# Refining a minibinder against tagatose 1,6-diphosphate aldolase

The target is a bacterial protein annotated as tagatose 1,6-diphosphate aldolase.

Target sequence: MKFQMDIAPNISTAPLDPGPLKEGELRLELAEFTPHAIHQVPTYHFRMIDAQSGSEAGSINLRLGWDENLTLYAGHFGYGVDEAFRGRRYASRSVTLLKPLAQQHGYTHLWITCNPENIASRRSCELAGAEFIGTVDLPESSQYYARGMRQKCRYRLEVA

The starting design is a helical minibinder of 89 residues: MSRIIRRLRRSLRRFVRRFVARARRNPFGGDPDHALNRIYLKQKRKWAKRMGKNPSPELREEVEEERRGLIELLQEAQAEILRELARRR

Co-folded model of the target and the binder:
């Protein structure tokens, strides 16, 4: 089967200073720049801090690269918001805050993926301004295929 | 080898069991890669506290060995989750 390549950008993967990342009560704090423990690509790892309470509300990582796994299956972002802080759009607001950093690395767009049945994640992509492009079949080797999932939704996020 | 790696192995075994049980109830819930990466980052904070401002070369190497060991354990945990979920039918 022929993989249809999205044209790879000319990107750098050395860490950059993201500057202050805050919007309202939400602040992203860089915890580490180190390869993702699973995907093994250079990755910024941020904590989502609710400045009003001072509590960590969740986390987001920004993965750098353009391999098949990132562009089709895993996407450039991974995130999760603790249950106590859900409903504040922290996921979409965090994605939006990281667009300038991605642009500084040379990206014109990023990929965000989610399961078709995950309405909350699809809503987060929409709220961040990402465009639904379509679905892609999961390879039989993926953990999602093993769990009975067959497709991922792919959203394109313009960052230029 | 390290007491910390043995402790982390036990903790990850518990995490895998709980994750698989939860995923069997809701196959579309939870992302194991995100959760495993968070475990890694929590341990990195503990290593940073232990090393402090000016760690000795010996402490730096000890922490690096533990870091490499944890990465292997996390990859094993991800693989075990995949094996367990493939057996659910």
């Amino acid at each position: 089967m022929k993989f249809q390549m999205d044209i790879a950008p000319n990107i750098s993967t050395a860490p950059l200073d993201p500057g202050p990342l805050k919007e309202g009560e939400l602040r992203l704090e860089l915890a580490e720049f180190t390869p993702h423990a699973i995907h093994q690509v250079p990755t910024y790892h941020f904590r989502m801090i609710d400045a009003q309470s001072g509590s960590e509300a969740g986390s987001i990582n920004l993965r750098l690269g353009w391999d098949e796994n990132l562009t089709l299956y895993a996407g450039h972002f991974g995130y999760g918001v603790d249950e106590a802080f859900r409903g504040r759009r922290y996921a979409s607001r965090s994605v939006t805050l990281l667009k300038p950093l991605a642009q500084q690395h040379g990206y014109t767009h990023l990929w965000i993926t989610c399961n078709p049945e995950n309405i909350a994640s699809r809503r987060s992509c929409e709220l961040a301004g990402a465009e639904f492009i379509g679905t892609v079949d999961l390879p039989e080797s993926s953990q999602y295929y093993a769990r009975g999932m067959r497709q991922k939704c792919r959203y394109r996020l313009e960052v230029a | 080898m390290s007491r910390i790696i043995r402790r982390l192995r036990r903790s990850l075994r518990r995490f895998v069991r709980r994750f698989v049980a939860r995923a069997r109830r809701n196959p579309f819930g939870g992302d194991p890669d995100h959760a495993l990466n968070r475990i890694y980052l929590k341990q990195k904070r503990k290593w940073a506290k232990r090393m402090g401002k000016n760690p000795s070369p010996e402490l730096r190497e000890e922490v690096e060995e533990e870091r490499r060991g944890l990465i292997e354990l996390l990859q094993e945990a991800q693989a075990e989750i995949l094996r367990e979920l493939a057996r659910r039918r």

The site spans several target strands, a loop containing A37 and I38, and a helical stretch around R147. The binder meets it with helices 2 and 3 and the loop before helix 2. All structures and outcomes here come from computation, and none from experiment.

## 1. L41F

On this prediction, L41F would make binding much weaker. Binder L41, in helix 2, rests against target H45. With phenylalanine there, the complex cannot be modelled reliably. The rigid ring may be too bulky for the space that leucine fills.

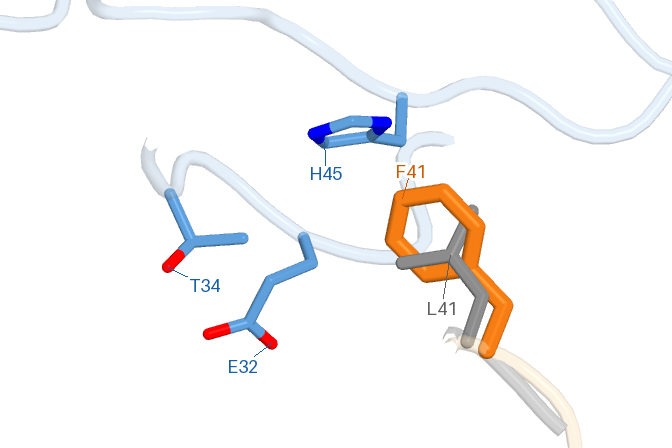
L41F overlaid on the earlier pose near target E32, T34 and H45, with the old side chain gray, the new one orange and target residues blue. These views use one predicted model apiece and draw its polar contacts as dashes; only those that persist from model to model count as bonds in the text.

## 2. I71V and R83K

Here is the call for I71V with R83K: predicted binding is down. Both lie in helix 3. Binder I71 packs against target A37, while the shorter valine only grazes A37 and Q40. Neither residue at position 83 holds a lasting contact. New contacts elsewhere, including binder R89 with target R147 and G148, do not compensate. Thinner packing could be the cause, but this trial cannot separate the changes.

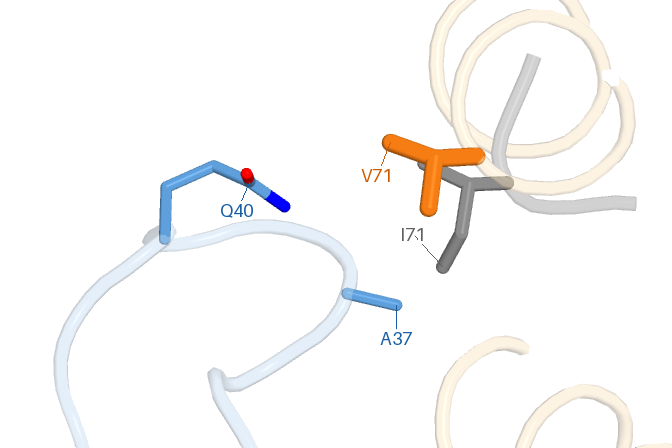
I71V beside target A37 and Q40.

## 3. H34M

The H34M variant is predicted to bind the target far worse. Binder H34, in helix 2, hydrogen-bonds to target S59 and lies against Y79. Methionine offers neither a ring nor comparable hydrogen bonding, which may explain why no dependable pose emerges.

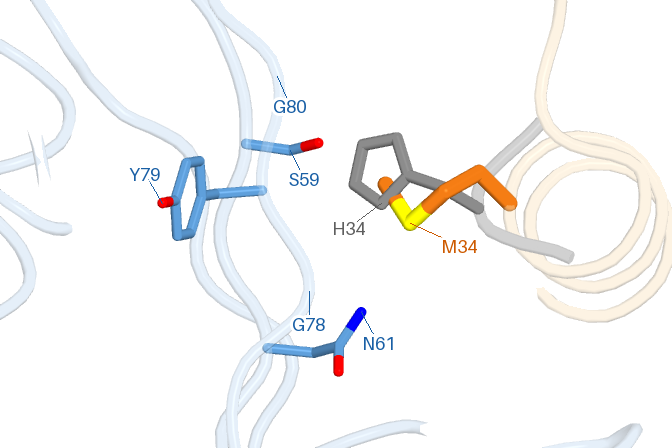
H34M with target S59, N61, G78, Y79 and G80.

## 4. R83K

On this prediction, R83K alone would make binding essentially no different. The charge is preserved and neither side chain engages the target steadily, although binder H34 gains a hydrogen bond to target N61. This points to I71V as the likelier liability in trial 2. The starting design remains the current lead.

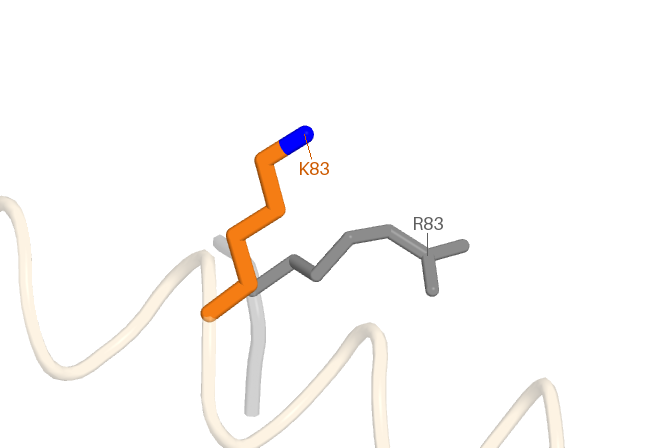
R83K, with no target residue near enough to draw.

## 5. F28G and I71V

Here is the call for F28G with I71V: predicted binding is up. Binder F28, in the loop, packs against target E117 and M149. Glycine gives that up and forms a backbone hydrogen bond to target N118, while V71 only brushes target A37.

The pose shifts. Binder G29 and G30 lose their backbone bonds to target R147, binder D33 trades target Q143 for hydrogen bonds to H39 and Y144, and binder H34 settles against target G78. A more flexible loop may permit this seating, but F28G is not tested alone, so the gain belongs to the pair. Both changes enter the current lead.

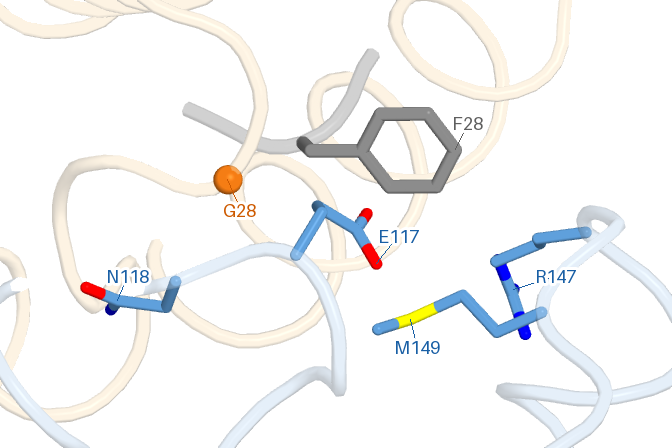
F28G with target E117, N118, R147 and M149.

## 6. N37S

The N37S variant is expected to bind the target far worse. Binder N37, in helix 2, packs against target H36 and hydrogen-bonds to H45 and the backbone of A37. Serine keeps the packing but loses the bonds, probably because it is too short to bridge these partners. Helix 3 also loses packing on target Y144 and R147.

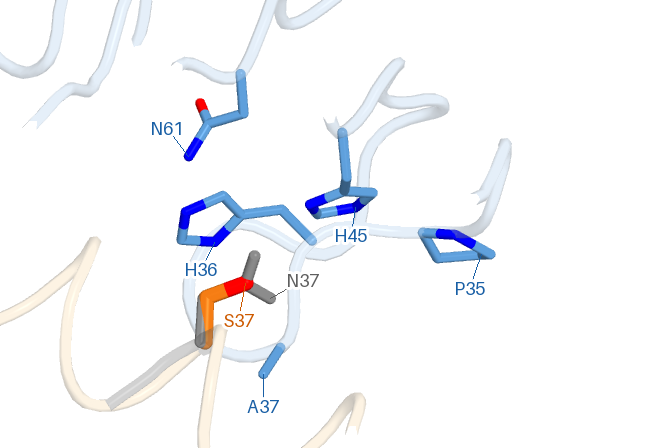
N37S among target P35, H36, A37, H45 and N61.

## 7. Y40L

On this prediction, Y40L would make binding much weaker. Binder Y40, in helix 2, lies against target A37, and with leucine the binder finds no convincing placement. A broad ring may cover this loop better, though so modest a contact does not fully explain the size of the loss.

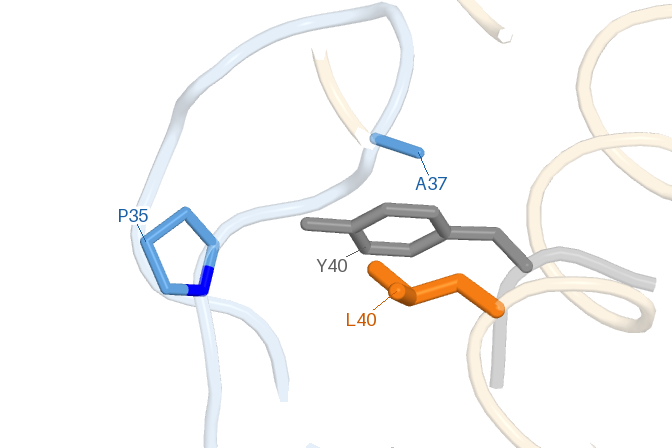
Y40L near target P35 and A37.

## 8. D33F

Here is the call for D33F: predicted binding is sharply down. Binder D33, in helix 2, packs against target I38 and hydrogen-bonds to H39 and Y144. Phenylalanine cannot make those bonds and needs more room. The variant yields no trustworthy complex, suggesting that this spot suits a small polar group.

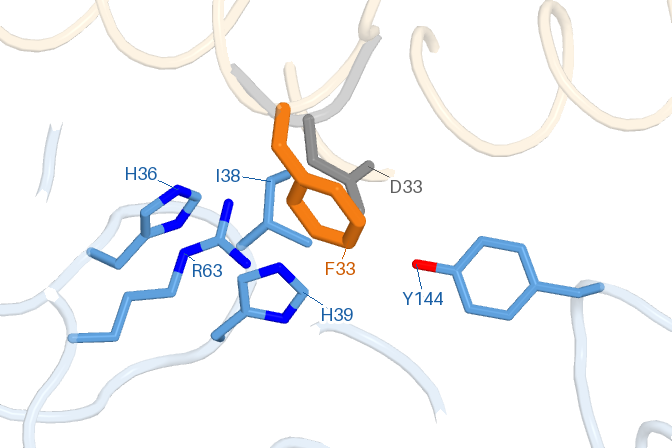
D33F overlaid on the earlier pose, with target H36, I38, H39, R63 and Y144.

## 9. G28K

The G28K variant is modelled to bind the target far worse. The binder loop's bond to target N118 disappears, and lysine finds no stable partner, even with target E117 nearby. The pose moves, and binder D33 loses its bonds to target H39 and Y144. With phenylalanine also accompanying a different pose, it seems that the current seating depends on glycine's small size or flexibility.

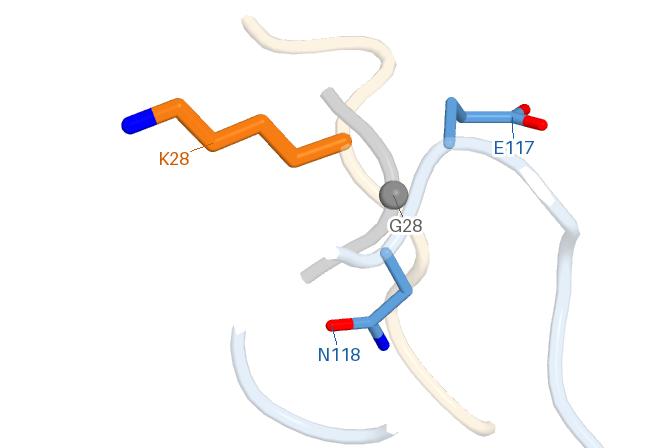
G28K near target E117 and N118.

## 10. Q75I

On this prediction, Q75I would make binding weaker. Binder Q75, in helix 3, only skims target A37, and isoleucine merely skims I38 and R147. The cost may be indirect: binder D33 and L82 lose contact with target Y144, and binder R83 comes off target R147. The added hydrophobic side chain finds little to bury itself against.

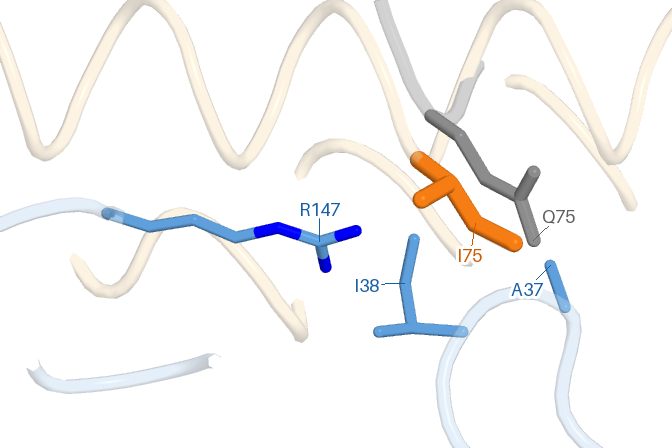
Q75I with target A37, I38 and R147.

## 11. H34F

Here is the call for H34F: predicted binding is far down. In the current lead, binder H34 packs against target S59, G78 and Y79, and hydrogen-bonds to S59 and the backbone of G80. Phenylalanine keeps a ring, yet its placement is as uncertain as methionine's. Both lack histidine's ring nitrogens, so hydrogen bonding probably matters here as well as shape.

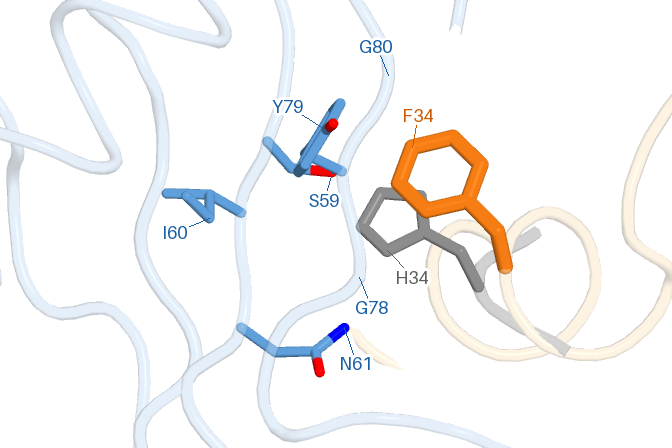
H34F with target S59, I60, N61, G78, Y79 and G80.

## 12. A86F

The A86F variant is predicted to bind the target better. Binder A86, late in helix 3, touches target G148. Phenylalanine keeps that contact and reaches M149, whose flexible, nonpolar side chain is a good partner for a ring. The extra buried surface likely explains the gain, and A86F joins the current lead.

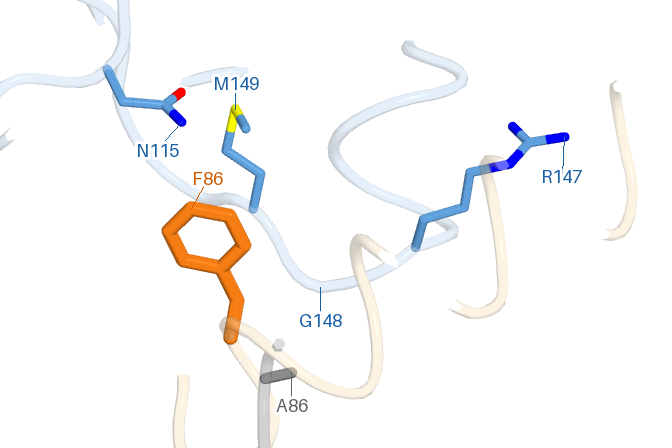
A86F with target N115, R147, G148 and M149.

## 13. Q78R

On this prediction, Q78R would make binding weaker. Binder Q78, in helix 3, packs against target I38 and hydrogen-bonds to R147. Arginine keeps the packing but loses the bond, and brings positive charge near another arginine. Binder D33 and L82 also lose their hold on target Y144.

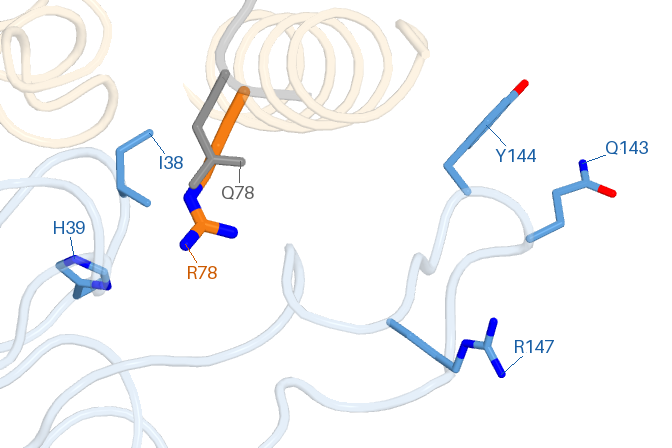
Q78R with target I38, H39, Q143, Y144 and R147.

## 14. Q78M

Here is the call for Q78M: predicted binding is down. Methionine keeps no regular contact with the target. Binder D31 and D33 gain salt bridges to target R63, but the bonds from binder D33 to target Y144 and binder H34 to target G80 vanish. Since a neutral replacement also loses ground, charge cannot be the whole story at position 78. Both replacements lack glutamine's amide oxygen, a natural acceptor for target R147.

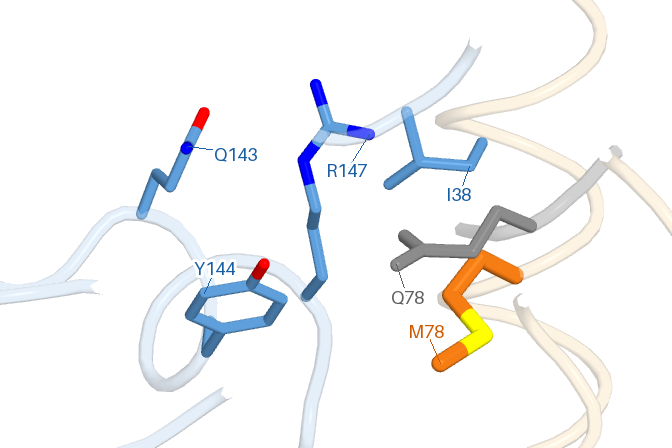
Q78M with target I38, Q143, Y144 and R147.

## 15. K44R

The K44R variant is expected to bind the target better. Binder K44, in helix 2, forms a salt bridge with target E32 and packs against T34. Arginine retains both, adding packing on E32 and a hydrogen bond to T34. Its broad, flat guanidinium group plausibly serves both neighbors at once. K44R is carried forward.

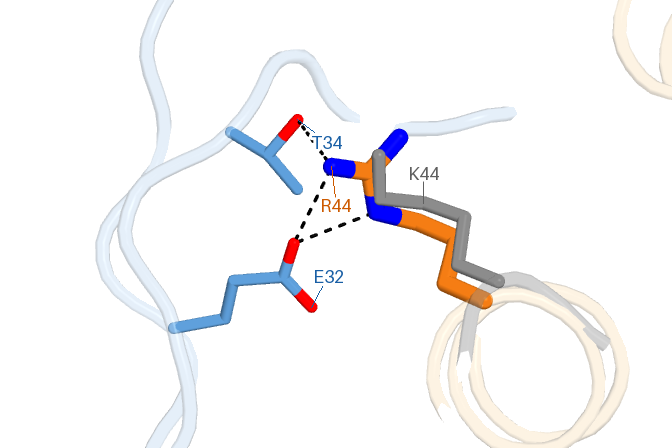
K44R beside target E32 and T34.

## What this target wants from a binder

The best design combines F28G, K44R, I71V and A86F, and is predicted to bind far better than the start, with a confidently modelled interface.

Final sequence: MSRIIRRLRRSLRRFVRRFVARARRNPGGGDPDHALNRIYLKQRRKWAKRMGKNPSPELREEVEEERRGLVELLQEAQAEILRELFRRR

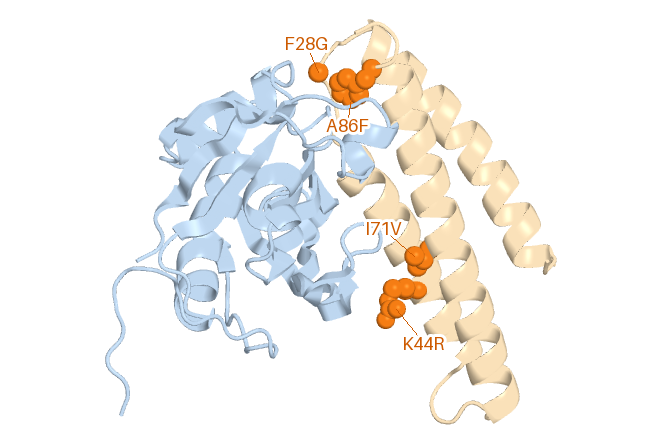
The final complex, with the target pale blue, the binder pale orange and side chains that differ from the start as orange spheres.

In binder helix 2, the predictions favor precise polar contacts: aspartate at 33 for target H39 and Y144, histidine at 34 for S59, N61 and G80, asparagine at 37 for A37 and H45, and arginine at 44 for E32 and T34. Between these, they favor tyrosine at 40 over target A37 and leucine at 41 against H45.

In the binder loop, they favor glycine at 28, whose backbone reaches target N118. In helix 3, they favor glutamine at 75 and 78, near target I38 and R147, and an aromatic ring at 86, which joins binder L82 against target M149. Valine at 71 is retained without evidence that it helps by itself.

The predictions argue against replacing the hydrogen-bonding residues at 33, 34 or 78 with hydrophobic ones, shortening 37, swapping the ring at 40 for leucine, enlarging 41, placing isoleucine at 75, or adding a long, positively charged side chain at 28 or 78.